Fitting an antibody to a DNA repair methyltransferase

The surface covered here is a patch of helices and adjoining loops near the N-terminus of methylated-DNA--protein-cysteine methyltransferase from the Parcubacteria group. The binder is an antibody Fv, numbered sequentially along each chain. All complexes are computer models, and every binding outcome is a prediction drawn from them.

The target sequence: MSRRLQTPEHAFASAVTEVVRSLSRGETVSYAEVARRAGYSGAARAVGSLMRKNHDPSVPCHRVIRSDGRCGEYNGGGEQKKAERLEQEGIALGMRIVAGQKTWYIKQSIV

The starting design: VH: EVQLQQSGPVLVKPGASVKISCKASGYNFTLYGMHWVRQSNGKSLEWIGRIFPGKGYTSYKHNFKDKASLTVDKSSSTAYMELHSLTSEDSAVYYCARANLEYWGQGTTLTVSS VL: QAVVTQESALTTSPGETVTLTCRSSTGALTDFFFANWVQEKPDHLFTGLIAGTSDRFPGVPARFSGSLIGDKAALTITGAQTEDEAIYFCALQDFLVSVFGGGTKLTVL

Predicted starting complex, target first:
């Protein structure tokens, strides 16, 4: 069924969700790369907002990270939980304390 | 290198349907959406629609919702556009282009003539 | 349905700076439009230059830059070269659809 004439927010969310659902266990991509793959280059912040609002457990939003390698925010229990899920998928991570807060970074190339 | 290779020119009668192909290589086909665009009279470009090869999600411009049907075959990394109920006004060059319009096929000329 | 407007033709000379513009007839939606720029050379040779309003694709010469100026998208060629003679299309997209402009024929003399 075509989704033309749906709201702009629904069309964007559907495109981003298709891209994110294509990510496999053990893969990570940046918010910017998700936006680019969805055809919305420049919309990395909007992708991040969409991922923060995601409540569908079948969408692997934990696999979307910042371009600087930091895991970033995660609706499913914060950055530590995101890091734990990524580690369980075989992603090597480091932790640092920055300005009194724990932050997690992946140890591999960022796409 | 990324390449999008389209099927050859097509001459058909009004009322016919046609299926145009776009074979992708040089990248992971399932990770990027694909646009379809037409150019009439060598001037204007019209966006027809877009498909995401993962689960086949499609979006169409309003005036093309009943004219075009977009599909993919993931095993051959090929996108398809079927055009229906053709009239002479559908004569144009049709292009596939990757998600950000960065890579384009060579075009497929469609001529609808009685 | 928005109409996207571009200059029909512009003329420049080698070494000069030229700016092509692209705007939506609806104006009010430009804060959320993303602009893509595409170059058409003879024999229907289309190449993407810029997406996301300002993001140049790999391999595109640095003389091409994109920006937003008010309610317009702009493509600037700094130090135009004779091989830049081409037709340049913008596509303005909201989150639902993409709309192409009519194209600007750039002549470099």
């Amino acid at each position: 069924m075509s989704r033309r004439l749906q709201t702009p927010e629904h069309a964007f969310a559907s495109a981003v969700t298709e891209v994110v659902r294509s990510l496999s266990r053990g893969e990570t991509v940046s918010y910017a790369e998700v936006a680019r793959r969805a055809g919305y280059s420049g919309a990395a912040r909007a992708v991040g907002s969409l991922m923060r609002k995601n409540h569908d457990p079948s969408v692997p939003c934990h696999r979307v990270i910042r371009s600087d390698g930091r895991c970033g925010e995660y609706n499913g229990g914060g950055e530590q939980k995101k890091a734990e899920r990524l580690e369980q998928e075989g992603i090597a991570l480091g932790m640092r304390i920055v300005a009194g807060q724990k932050t997690w970074y992946i140890k591999q190339s960022i796409v | 290198e990324v390449q999008l290779q389209q099927s050859g020119p097509v001459l058909v009668k009004p009322g016919a349907s046609v299926k145009i192909s776009c074979k992708a290589s040089g990248y992971n086909f399932t990770l990027y959406g694909m646009h379809w665009v037409r150019q009439s009279n060598g001037k204007s470009l019209e966006w027809i629609g877009r498909i995401f090869p993962g689960k086949g999600y499609t979006s169409y411009k309003h005036n093309f919702k009943d004219k075009a049907s977009l599909t993919v075959d993931k095993s051959s990394s090929t996108a398809y556009m079927e055009l229906h109920s053709l009239t002479s006004e559908d004569s144009a060059v049709y292009y596939c282009a990757r998600a950000n319009l960065e890579y384009w096929g060579q075009g497929t000329t469609l001529t609808v003539s009685s | 349905q928005a109409v996207v407007t571009q200059e029909s033709a512009l003329t420049t000379s080698p070494g000069e700076t030229v700016t092509l513009t692209c705007r939506s007839s609806t104006g009010a939606l430009t804060d959320f439009f993303f602009a893509n720029w595409v170059q058409e050379k003879p024999d229907h040779l289309f190449t993407g230059l810029i997406a996301g309003t300002s993001d140049r694709f790999p391999g595109v010469p640095a003389r091409f830059s994109g920006s937003l100026i008010g309610d317009k998208a702009a493509l600037t060629i700094t130090g135009a070269q004779t091989e830049d003679e081409a037709i340049y299309f913008c596509a303005l997209q909201d989150f639902l659809v993409s709309v192409f402009g009519g194209g600007t024929k750039l002549t470099v003399l």

The starting design has no reliable placement on the target, so its contacts are unknown. Each step alters the best design so far.

What happens with heavy-chain T30Y/R50L, which adds a ring to CDR-H1 and removes a charge from CDR-H2? Predicted binding is reduced. The variant also lacks a dependable pose, leaving no contacts to explain why.

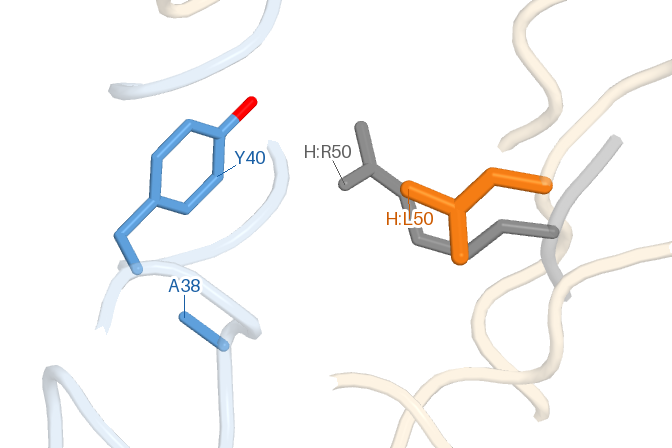
Heavy-chain R50L near target A38 and Y40, with the old side chain gray, the new one orange and target residues blue. Only one of the repeated predictions is pictured each time, with dashes for its possible hydrogen bonds; the text goes by what most predictions agree on, which may be fewer bonds.

How does heavy-chain G56H fare, replacing a flexible CDR-H2 glycine with histidine? It is inferior by the score. The complex remains unresolved, and the starting design stays.

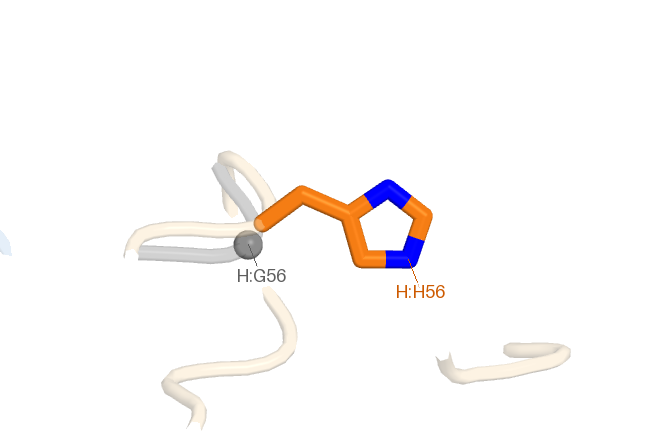
Heavy-chain G56H, with no target residue close enough to draw.

What about heavy-chain G33P/G54R, in CDR-H1 and CDR-H2, together with light-chain F57V in CDR-L2? Predicted binding is improved, and all three substitutions are carried forward. A credible pose appears: heavy-chain P33 rests against target A38 and G39, heavy-chain R54 forms a salt bridge with target E18, and light-chain V57 makes no consistent contact. A stiffer loop and a complementary charge may both help, but their effects cannot be separated.

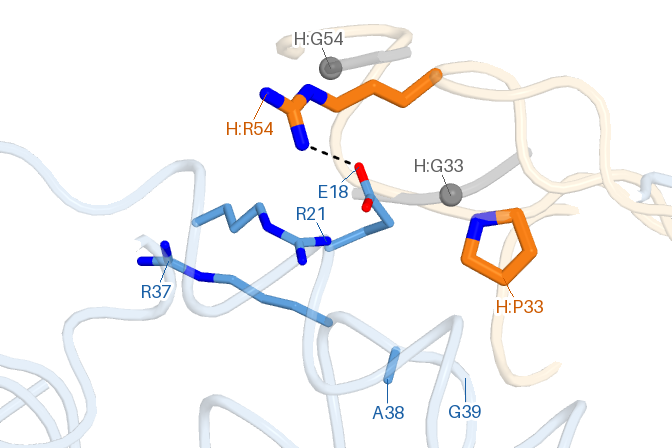
Heavy-chain G33P/G54R with target E18, R21, R37, A38 and G39.

In CDR-H3, heavy-chain N100 hydrogen-bonds to target S41 and the backbones of R36 and S41, and lies against G39. What does N100Y do? It is predicted to weaken binding greatly. The pose becomes uncertain, probably because a bulky ring cannot reproduce the close bonding of a small amide.

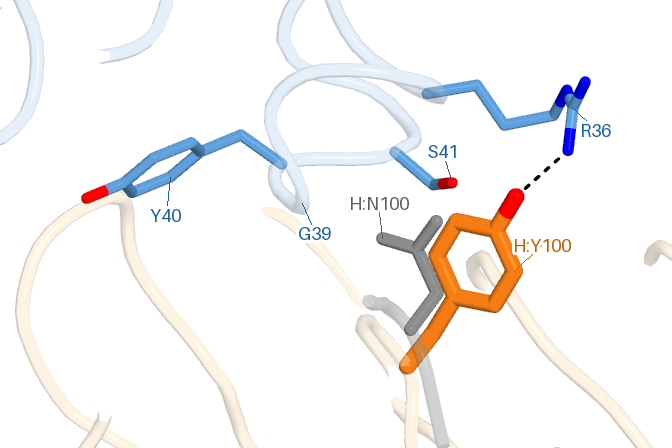
Heavy-chain N100Y with target R36, G39, Y40 and S41.

In CDR-H2, heavy-chain F52 touches target A15, K55 meets target E18 and makes a backbone hydrogen bond with R3, and Y57 lies against target R3 and S14. How does F52V/K55F/Y57I compare? It is far inferior by the score, with no trustworthy pose. An all-hydrophobic set may suit this partly charged surface poorly, though no single substitution can be blamed.

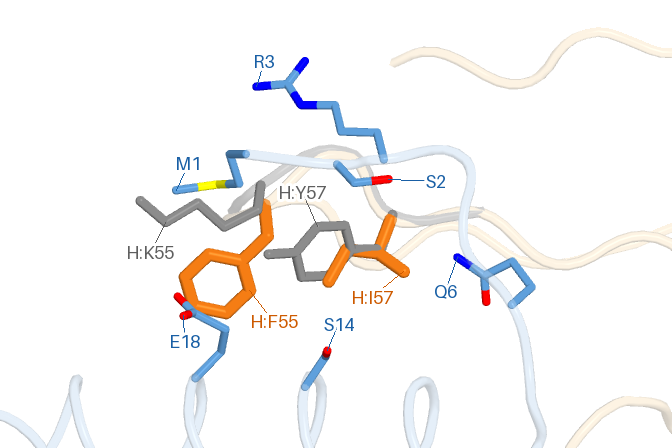
Heavy-chain K55F/Y57I, overlaid on the earlier pose, with target R3, S14 and E18.

Heavy-chain L31 grazes target V19, S22 and R37, while light-chain framework residue A51 just reaches target S41. What follows from heavy-chain L31V with light-chain A51F? Predicted binding is sharply reduced, and the model no longer settles on a placement. Phenylalanine might crowd the target loop, but neither change is tested alone.

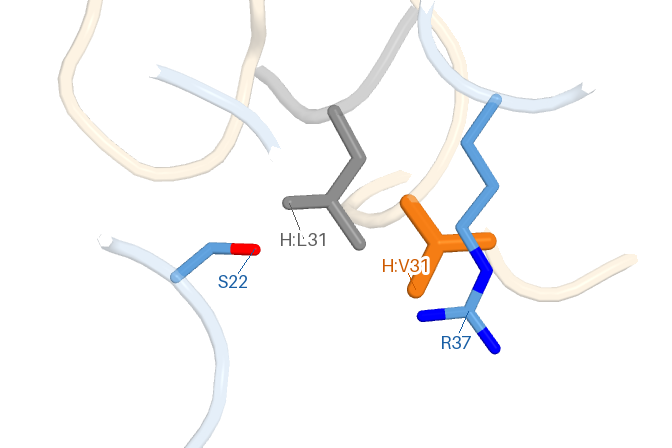
Heavy-chain L31V with target S22 and R37.

What does heavy-chain Y57E do in place of the ring lying against target R3 and S14? Predicted binding is essentially unchanged, and tyrosine stays. The glutamate hydrogen-bonds to target S14, apparently an even trade for the lost packing.

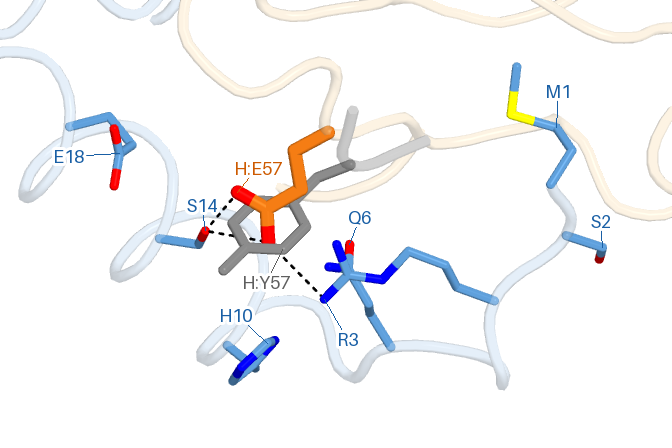
Heavy-chain Y57E with target R3, S14 and E18.

In CDR-L2, light-chain D55 forms a salt bridge with target R36. How does D55W fare? It is predicted to weaken binding, and the pose is no longer reliable. Losing the negative charge, adding bulk, or both could be responsible.

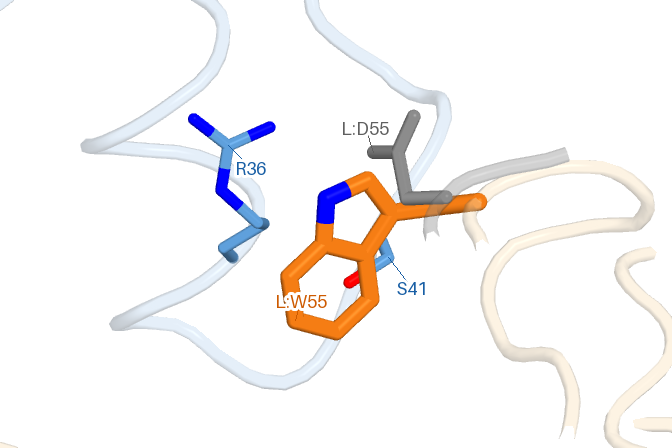
Light-chain D55W with target R36 and S41.

Heavy-chain Y57 still lies against target R3 and S14. What does Y57R bring? The variant is superior by the score and becomes the best design so far. Arginine keeps contact with target S14 and adds a salt bridge to E18, a pairing unavailable to tyrosine or glutamate that plausibly explains the gain.

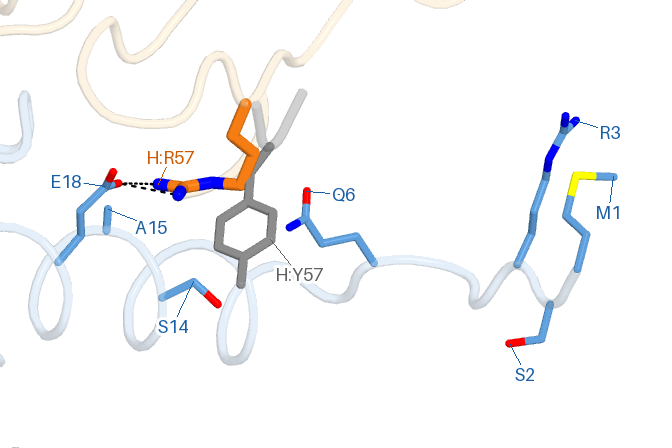
Heavy-chain Y57R with target R3, S14, A15 and E18.

Nearby, heavy-chain F52 sits against target A15. What is the effect of F52R? Predicted binding is improved, so the substitution is kept. The arginine hydrogen-bonds to target Y40 and the backbone of A38. Meanwhile, heavy-chain R50 loses its bond to Y40, and heavy-chain R57 its salt bridge to E18. The new hold on the target appears to outweigh those losses.

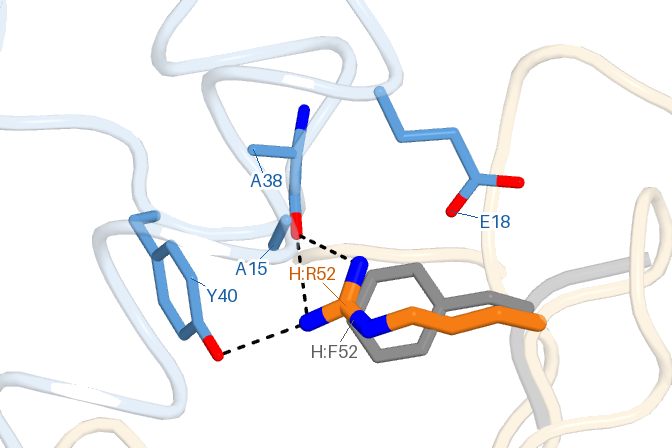
Heavy-chain F52R with target A15, E18, A38 and Y40.

Heavy-chain N100 now bonds to target S41 and the backbones of R36, Y40 and S41, while nestling against G39 and S41. What happens with N100W? Predicted binding is greatly reduced, and no firm pose remains. As with tyrosine, the ring is probably too large and cannot replace the amide's bonds.

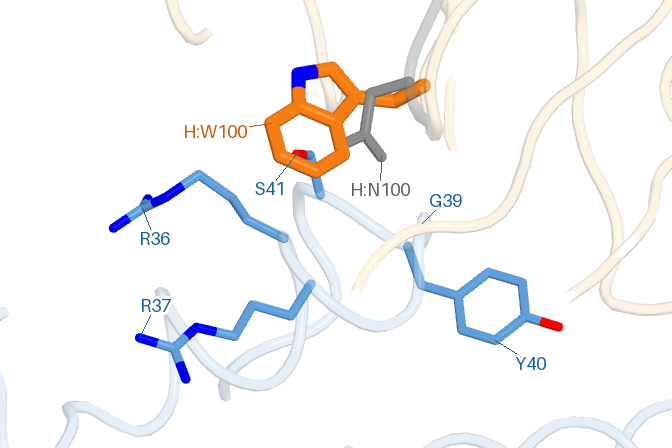
Heavy-chain N100W, overlaid on the earlier pose, with target R36, G39, Y40 and S41.

In the best design so far, light-chain D55 only brushes target S41 and G42. How does D55E compare? It is predicted to strengthen binding and is carried forward. Glutamate restores the salt bridge with target R36, likely because its extra methylene extends the same charge farther.

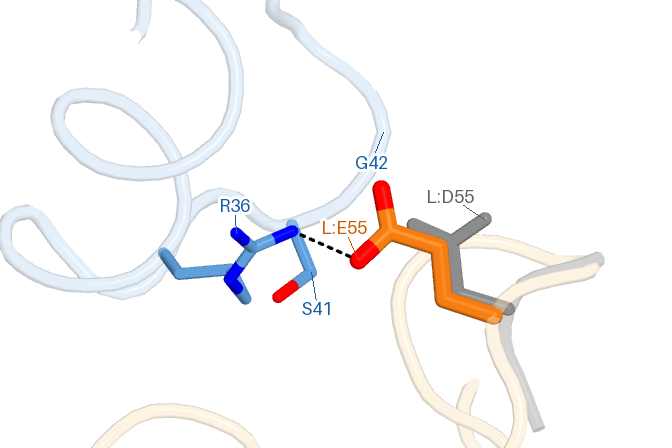
Light-chain D55E with target R36, S41 and G42.

Heavy-chain N100 retains its hydrogen bonds, and light-chain L96 in CDR-L3 fits against target Q6, T7, P8 and A11. What comes of heavy-chain N100R with light-chain L96F? The pair is far inferior by the score, and the placement becomes uncertain. This fits the earlier results with larger residues at heavy-chain position 100, but leaves the effect of L96F unknown.

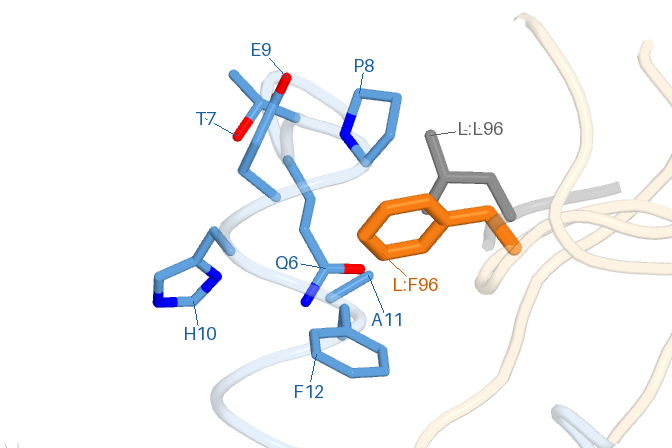
Light-chain L96F, overlaid on the earlier pose, with target Q6, T7, P8 and A11.

Heavy-chain P33 touches target A38. Light-chain F95 in CDR-L3 lies against target P8, F12 and Y40, with a backbone hydrogen bond to Y40. What does heavy-chain P33Q with light-chain F95G do? Predicted binding is reduced. The glutamine bonds to the backbone of target A38, while the glycine keeps only the bond to Y40. Elsewhere, heavy-chain R52 trades its bond to target Y40 for a salt bridge with E18, heavy-chain Y32 meets target R36, and light-chain F32 meets target E9. These additions may not repay the lost aromatic packing, though losing proline could also matter.

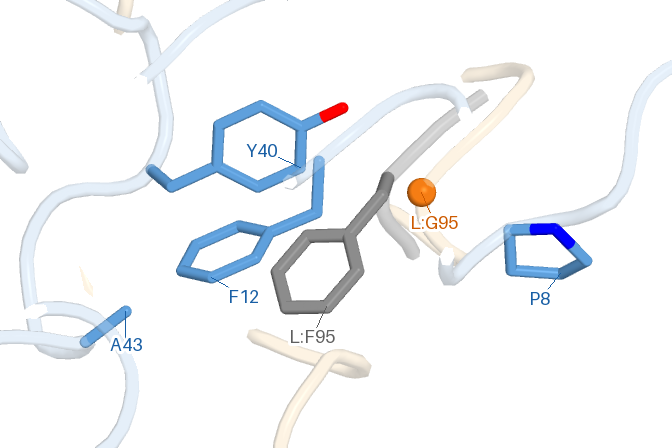
Light-chain F95G with target P8, F12, Y40 and A43.

Heavy-chain L31 skims target S22 and R37, and light-chain F34 in CDR-L1 rests on target G42 and A43. How does heavy-chain L31T with light-chain F34Y fare? The pair is superior by the score, and both are kept. Threonine settles against target R37, tyrosine preserves the contacts with G42 and A43, and heavy-chain Y32 gains contact with target R36. A closer CDR-H1 fit may contribute, but neither substitution is isolated.

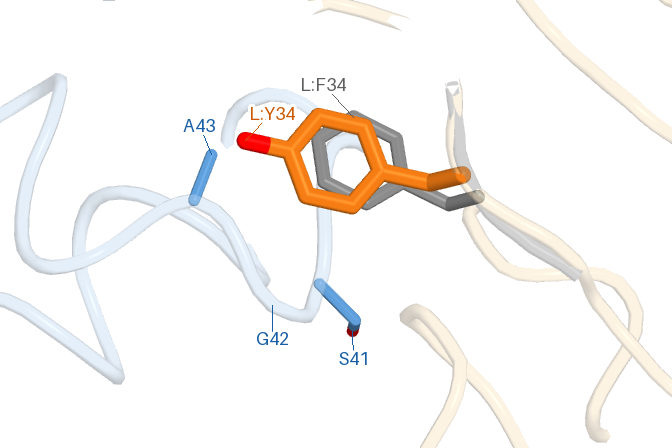
Light-chain F34Y with target S41, G42 and A43.

That variant is the best overall, with a confidently modeled interface and predicted binding far better than at the start. It carries heavy-chain L31T/G33P/F52R/G54R/Y57R and light-chain F34Y/D55E/F57V.

The final design: VH: EVQLQQSGPVLVKPGASVKISCKASGYNFTTYPMHWVRQSNGKSLEWIGRIRPRKGRTSYKHNFKDKASLTVDKSSSTAYMELHSLTSEDSAVYYCARANLEYWGQGTTLTVSS VL: QAVVTQESALTTSPGETVTLTCRSSTGALTDFFYANWVQEKPDHLFTGLIAGTSERVPGVPARFSGSLIGDKAALTITGAQTEDEAIYFCALQDFLVSVFGGGTKLTVL

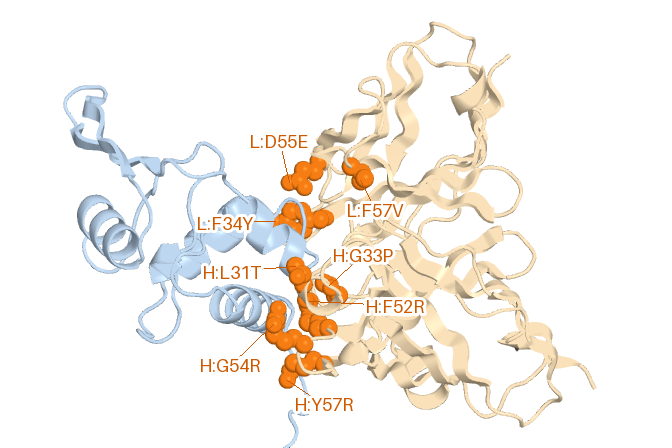
The final complex, with the target pale blue, the binder pale orange and side chains that differ from the start as orange spheres.

Against this target, the predictions favor a close, polar fit around R36 through A43. Heavy-chain position 100 suits a compact asparagine that bonds to the target backbone and S41. Heavy-chain position 52 favors arginine reaching target A38 and Y40, and light-chain position 55 favors glutamate reaching target R36. Light-chain Q93 adds a bond to the backbone of target G39.

Packing surrounds these bonds. Heavy-chain T31, Y32 and P33 cover target R36 through A38, with Y32 also bonding to target E33, and light-chain Y34 covers target G42 and A43. Light-chain F95 and L96 supply hydrophobic side chains for the patch around target P8, A11 and F12. Near target E18, the models favor a basic CDR-H2, although the final contact there comes from heavy-chain K55 rather than R54 or R57.

The predictions argue against bulky residues at heavy-chain position 100 and tryptophan at light-chain position 55. On the weaker evidence of combined substitutions, they also discourage making CDR-H2 more hydrophobic, enlarging light-chain A51 or removing the ring of light-chain F95.